Side-chain changes in a minibinder directed at an S24 family peptidase

The target is an S24 family peptidase from Butyricimonas.

Target sequence: MTFPQFNESWLLTGEGKMLKDDPEIPHMEALSIGIPHIEFIEAYCGPGQGFDVAVMRKECPMYNIPGMEGADFTIKAKGRSMINREYPDRSVKEGDYIGCVKCRSGVIRFGEVYALATSEGIMVKIVQESDREGYVLLESFNKEEGFKPFHYPIVDIHDMALVVAVASINRWA

Starting binder sequence: SKTYKQLILHLMMNDFRNMIIRVRAAAERRARAAGHGDGDEREAAERRLQQRIEAATPYFVEMVEEILAQ

Folding the sequences together gives this model.
């Protein structure tokens, strides 16, 4: 079930309706200038502690990466936890560009890969249901290097974005 | 599930709060662009904004109650 979204223009000006008739789908008219990129995910502390794309457009470099159509922003992958040897087409390695779509309408699907805005920065994990009340279970693809699942408090998750694409640049020179 | 409800409600509350923050910041920029200083015009605009926030709040509460009823 999706919920109606508030019309921020009405809230600001009083013009129009309080609630949007349909969910607004962002027009990608700005694809010629790219989408915002977050380089240092370990130190990320965005306004409102979440993913604010309008602020990102003002403060982050804008990259136009082929294959990232439909993404709201990209982040730079750090670490080895999401290396996936079993299914290489669903793998993230150090330095990859990760295309993210901010979770709209409050729809979360357990088992999918999300970027999580947290008090400790951005994490990229598989988000699962936890048997511990008030927690989610965060999993990594890379079991081979000992990246084990861990419980994470829901109250520390400020925002979530669905990972929709990964682009790798493998430099040979 | 109970974990799903907790996560969704938490994110909904954050989204609502962050929306209010964004709109208040936009209202401040709009007042500055119009040349409003501290005075009656600025106070009236702030009152109207606060009134609209208060009008929206029961609808947000209704959305929360719908989640809790599932």
């Amino acid at each position: 079930m999706t919920f109606p979204q508030f019309n921020e223009s009405w809230l600001l000006t009083g013009e129009g309706k309080m609630l949007k008739d349909d969910p607004e789908i962002p027009h990608m008219e700005a694809l010629s200038i790219g989408i915002p990129h977050i380089e240092f995910i370990e130190a990320y502390c965005g306004p409102g502690q979440g993913f604010d794309v309008a602020v990102m457009r003002k403060e982050c470099p804008m990259y136009n990466i082929p294959g990232m159509e439909g993404a709201d922003f990209t982040i730079k992958a750090k670490g080895r936890s999401m290396i996936n040897r079993e299914y290489p087409d669903r793998s993230v390695k150090e330095g990859d560009y990760i295309g993210c779509v901010k979770c709209r309408s409050g729809v979360i699907r357990f088992g999918e890969v999300y970027a999580l805005a947290t008090s400790e920065g951005i994490m990229v994990k598989i988000v699962q249901e936890s048997d511990r009340e008030g927690y989610v279970l965060l999993e990594s693809f890379n079991k081979e290097e000992g990246f084990k699942p861990f419980h994470y408090p829901i109250v520390d998750i400020h925002d979530m974005a669905l990972v929709v694409a990964v682009a790798s640049i493998n430099r040979w020179a | 599930s109970k974990t799903y409800k907790q996560l969704i409600l938490h994110l909904m509350m954050n989204d609502f709060r962050n929306m209010i923050i964004r709109v208040r910041a936009a209202a401040e920029r709009r007042a500055r662009a119009a040349g409003h200083g501290d005075g009656d015009e600025r106070e009236a605009a702030e009152r109207r904004l606060q009134q609209r926030i208060e009008a929206a709040t029961p609808y947000f509460v209704e959305m929360v109650e719908e989640i809790l009823a599932q």

All structures and binding outcomes below are computed, and none has been measured.

Round 1. In silico, Phe16Trp + Arg22Glu + Glu66Ile should leave affinity about the same, so the starting binder remains the working design. In the binder's first helix, Trp16 keeps the contact with target Phe6, while Glu22 gives up a salt bridge to target Glu8 and faces the like-charged Asp52. In the second helix, Ile66 settles against target Phe3, possibly compensating.

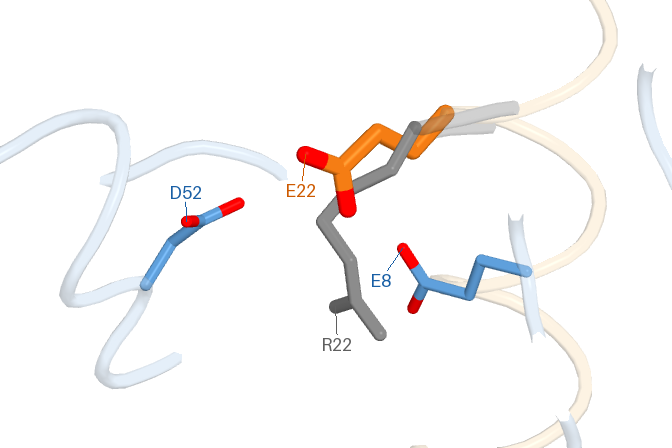
Arg22Glu beside target Glu8 and Asp52, with the old side chain gray, the new one orange and target residues blue. Each close-up shows one of several predicted models, with close polar atoms joined by dashes; the text counts only contacts that most of the models share.

Round 2. The predicted verdict on Lys2Arg + Asn14Tyr is steady binding, and neither change is kept. Arg2 preserves the salt bridge to target Glu133. Tyr14 replaces a hydrogen bond to the backbone of target His158 with bonds to its side chain and the Gly48 backbone, apparently an even exchange.

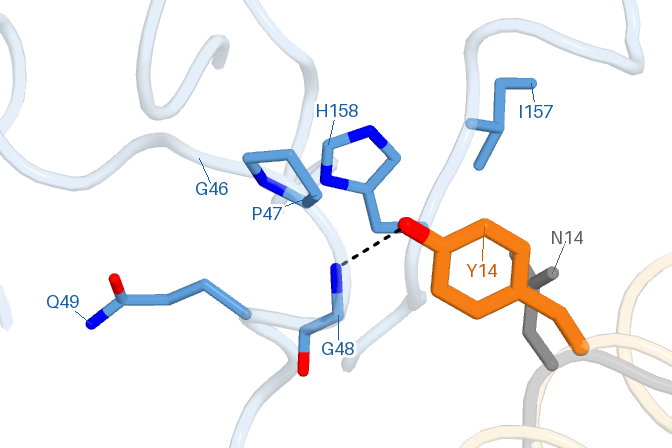
Asn14Tyr with target Gly48, Ile157 and His158.

Round 3. Compared with the working design, Asp15Glu + Val23Pro + Arg52Gln gives looser predicted binding and is discarded. The binder shifts, and none of the new residues holds a stable contact. Val23 had rested on target Glu8, Leu11 and Leu12, and binder Arg52 had hydrogen-bonded to the backbone of target Trp10, Leu11 and Leu12. Either loss could matter, as could proline's tendency to distort a helix.

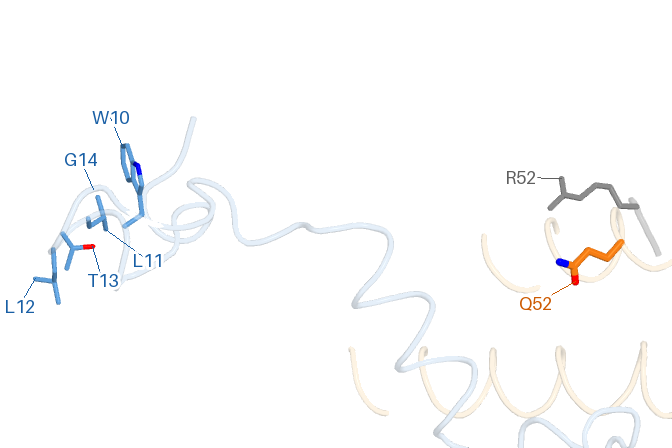
Arg52Gln beside target residues Trp10 through Gly14.

Round 4. Asn18Arg seems to help modelled binding and enters the working design. Asn18 touched only target Gly48. The longer arginine lies against target Gly50, hydrogen-bonds to the His158 backbone and forms a salt bridge with Asp159. Binder Asp15 and Arg22 also gain salt bridges, to target Lys102 and Asp52 respectively. This network probably outweighs repulsion between Arg18 and Lys102.

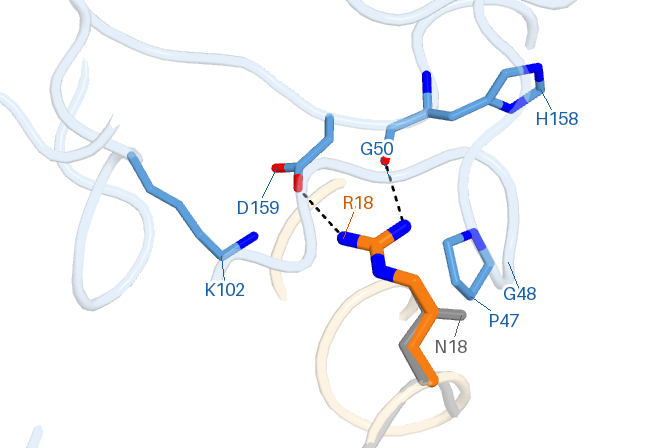
Asn18Arg with target Gly48, Gly50, Lys102, His158 and Asp159.

Round 5. By calculation, Tyr4Arg + Leu49Val should raise affinity, and both changes are carried forward. Tyr4 lay against target Ile108 and Phe110; arginine retains the Phe110 contact and hydrogen-bonds to the backbone of Gly106 and Ile108. In the second helix, Val49 meets target Leu12, where leucine only grazed Leu11. Either change could account for the gain.

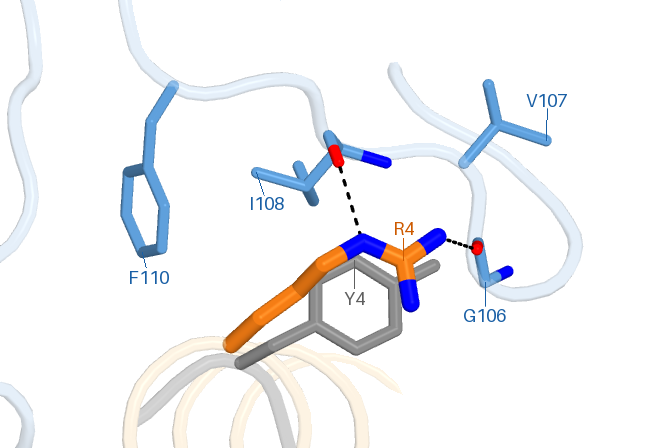
Tyr4Arg with target Gly106, Ile108 and Phe110.

Round 6. For Arg18Gln + Glu66Tyr the computed verdict is weaker binding, so the working design stands. Gln18 reaches only target Gly48, losing the Asp159 salt bridge and the His158 backbone bond. Tyr66 adds a contact with target Met1. The decline most likely reflects undoing the gain of round 4.

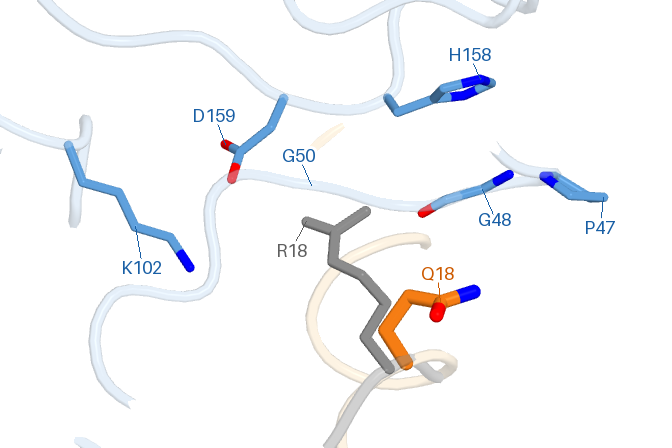
Arg18Gln with target Gly48, Gly50, His158 and Asp159.

Round 7. Set against the working design, Phe16Tyr + Met19Leu + Gln50Glu yields equivalent predicted binding and is not adopted. Tyr16 still lies on target Phe6, and Leu19 covers target Phe6, Glu8 and Leu11 as methionine did. Binder position 50 has no lasting contact either way. Similar side chains appear to do similar work here.

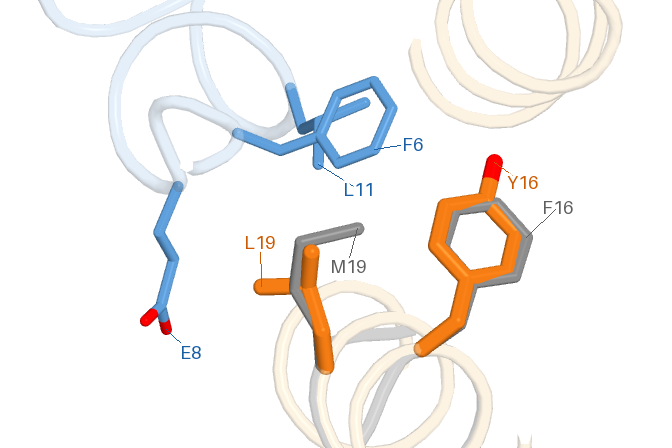
Met19Leu and Phe16Tyr with target Phe6, Glu8 and Leu11.

Round 8. His10Tyr + Arg52Phe + Tyr59Val appears to hurt binding in the model and is dropped. Tyr10 exchanges hydrogen bonds to the backbone of target Ile154 and Ile157 for one to Val155. Phe52 touches target Phe6, Trp10 and Leu11 but cannot donate arginine's hydrogen bonds. The small Val59 no longer reaches target Met18 and Leu19. Each loss may contribute.

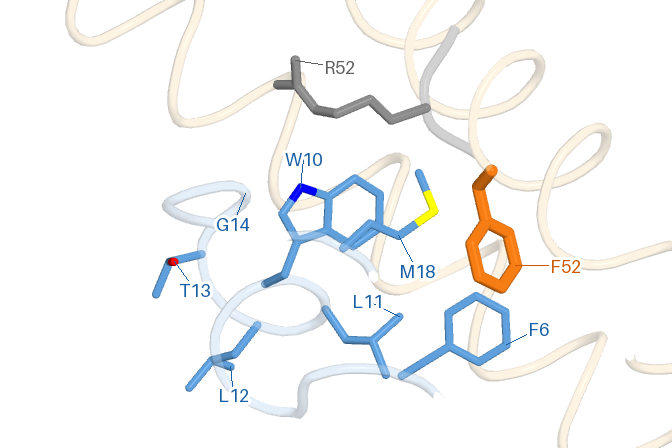
Arg52Phe with target Phe6, Trp10, Leu11 and Leu12.

Round 9. In silico, Lys2Arg + Arg4Gln + Ile8Val should scarcely alter affinity, and the working design is unchanged. Arg2 maintains the salt bridge to target Glu133. Gln4 keeps the target Phe110 contact and the Ile108 backbone bond, suggesting that position 4 does not need a charge. Val8 still touches target Gly106 but falls short of Ile108.

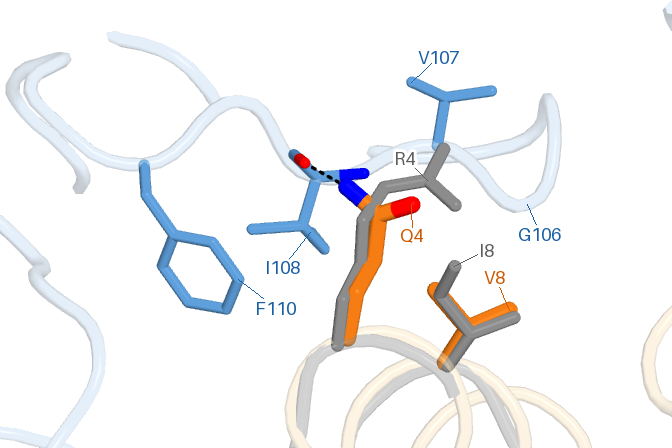
Arg4Gln and Ile8Val with target Gly106, Ile108 and Phe110.

Round 10. Binding is predicted to worsen with Ile8Arg + Asp15Ser + Met63Thr, and the set is rejected. Arg8 leaves target Ile108 and bonds to the Ser105 backbone. Ser15 trades the salt bridge with target Lys102 for a hydrogen bond to Thr2. Thr63, in the second helix, loses methionine's contacts with target Phe3, Pro4 and Phe6. The new polar contacts presumably fail to repay these losses.

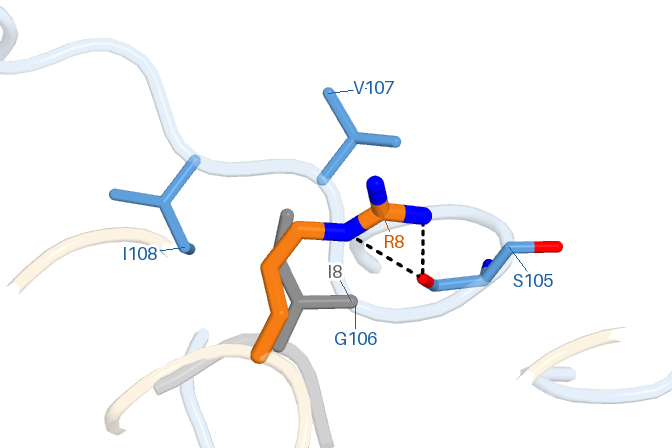
Ile8Arg beside target residues Ser105 through Ile108.

Round 11. Relative to the working design, Met19Glu produces looser computed binding and is not kept. Methionine nestled against target Phe6, Glu8 and Leu11, whereas glutamate finds no stable partner. A negative charge is probably unwelcome on this largely nonpolar patch beside an acidic residue.

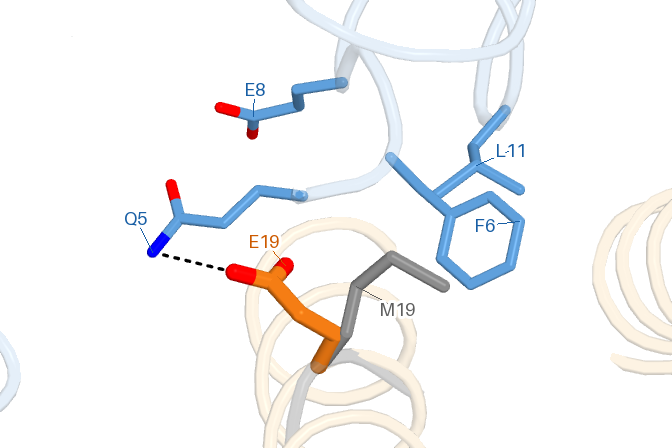
Met19Glu with target Phe6, Glu8 and Leu11.

Round 12. Gln6Ala + His10Asn + Ala31Ser seems to help predicted binding, and all three join the working design. Asn10 retains histidine's hydrogen bonds to the backbone of target Ile154 and Ile157 with less bulk. Position 6 only brushes the target, and position 31 makes no regular contact. Binder Ile8 and Met12 gain contacts with target Phe3 and Pro4 respectively, while Met63 loses some. The contacts do not single out a cause.

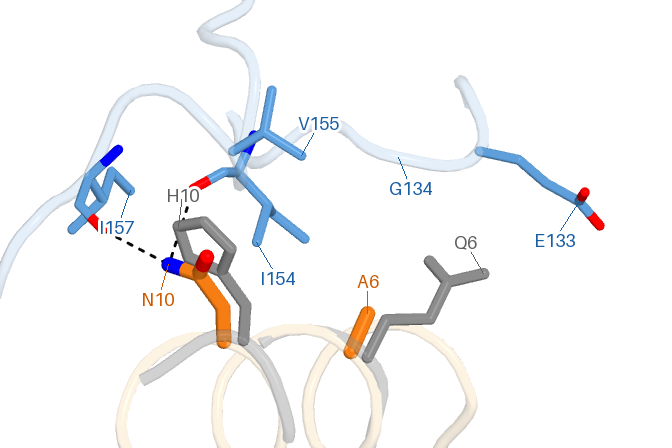
His10Asn and Gln6Ala with target Glu133, Gly134, Ile154 and Ile157.

Round 13. By calculation, Met19Leu + Gly37Leu + Leu68Arg should lower affinity, so it is set aside. Leu19 again preserves the contacts with target Phe6, Glu8 and Leu11, and binder positions 37 and 68 stay clear of the target. Direct contacts do not explain the result, though replacing a loop glycine might strain the binder's fold.

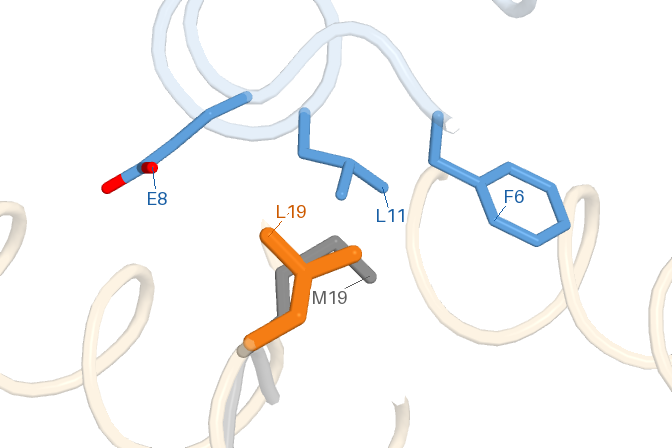
Met19Leu with target Phe6, Glu8 and Leu11.

Round 14. The modelled verdict on Arg22Met is poorer binding, and arginine is retained. Methionine still touches target Val55 but forfeits salt bridges to Glu8 and Asp52, the likely cost. Glutamate was tolerated here in round 1, but alongside other changes and before the Asp52 bridge had formed, so the value of this charge may depend on context.

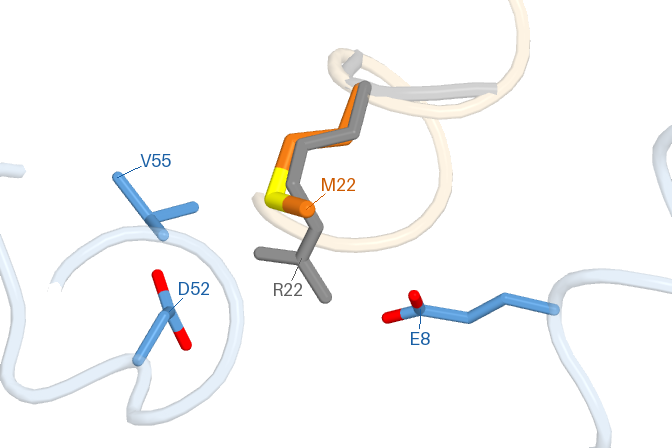
Arg22Met with target Glu8, Asp52 and Val55.

Round 15. Compared with the working design, Lys2Arg + Pro58Arg gives weaker predicted binding and is discarded. Arg2 now only skims target Glu133, losing the salt bridge it held in rounds 2 and 9. Position 58 does not engage the target, so Arg58 may act indirectly through the second helix. The two effects cannot be separated.

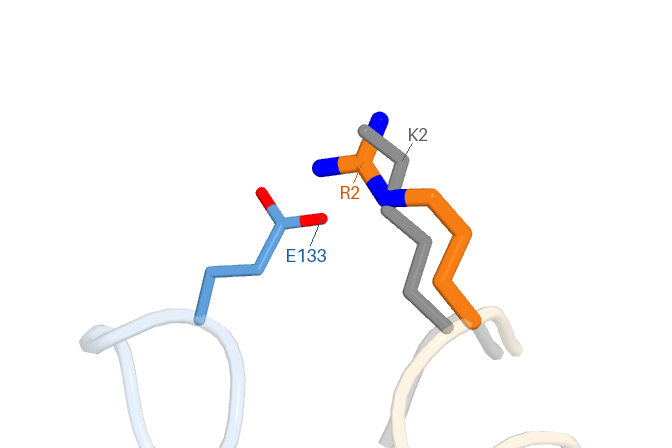
Lys2Arg beside target Glu133.

Round 16. Asp15Asn + Ala56Leu appears to harm computed binding and is not adopted. Asn15 escapes repulsion from target Asp52 and Asp159 but reduces the Lys102 salt bridge to a hydrogen bond. Leu56 extends beyond target Phe6 to Leu11 and Met18, while binder Arg52 loses contact with target Thr13. Either the weaker charge pairing or crowding could be responsible.

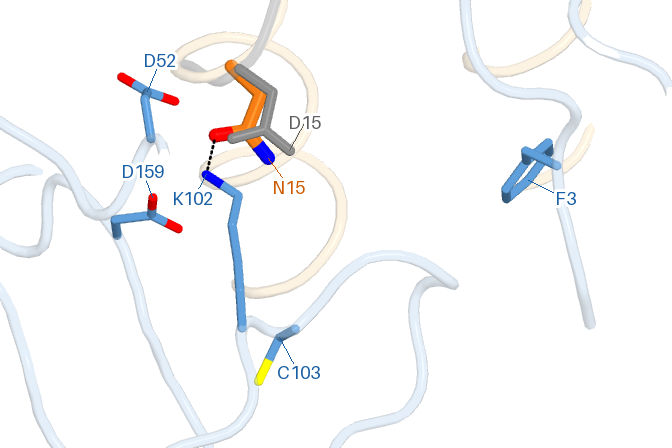
Asp15Asn with target Asp52, Lys102 and Asp159.

The best design is that of round 12, carrying Tyr4Arg + Gln6Ala + His10Asn + Asn18Arg + Ala31Ser + Leu49Val. It is predicted to bind far better than the starting binder, with a confidently modelled interface.

Final binder sequence: SKTRKALILNLMMNDFRRMIIRVRAAAERRSRAAGHGDGDEREAAERRVQQRIEAATPYFVEMVEEILAQ

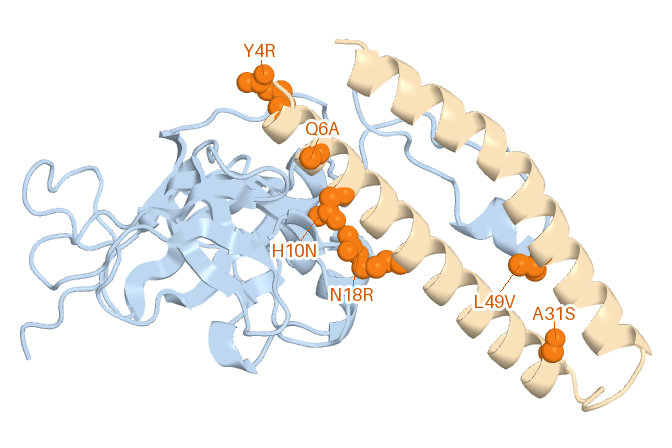
The final complex, with the target pale blue, the binder pale orange and side chains that differ from the start as orange spheres.

The predictions favor arginine at binder positions 18 and 22, facing target Asp159, Asp52 and Glu8, and a nonpolar residue at 19 against target Phe6 and Leu11. Single changes support these three positions. Combined changes suggest keeping Asp15 opposite target Lys102, and hydrogen-bond donors toward exposed target backbone: Arg52 for Trp10 through Leu12, Asn10 for Ile154 and Ile157, and arginine or glutamine at 4 near Ile108.

Packing completes the modelled interface. Binder Leu7, Ile8 and Leu11 cover the surface around target Ile108, Phe110 and Met160, while an aromatic residue at 16, together with Tyr59 and Met63, meets the target's N-terminal segment. The predictions argue against an acid at 19 and against removing the charge at 18 or 22. Less certainly, they disfavor proline at 23, replacing Asp15 or Arg52, and shrinking the side chains at 59 and 63.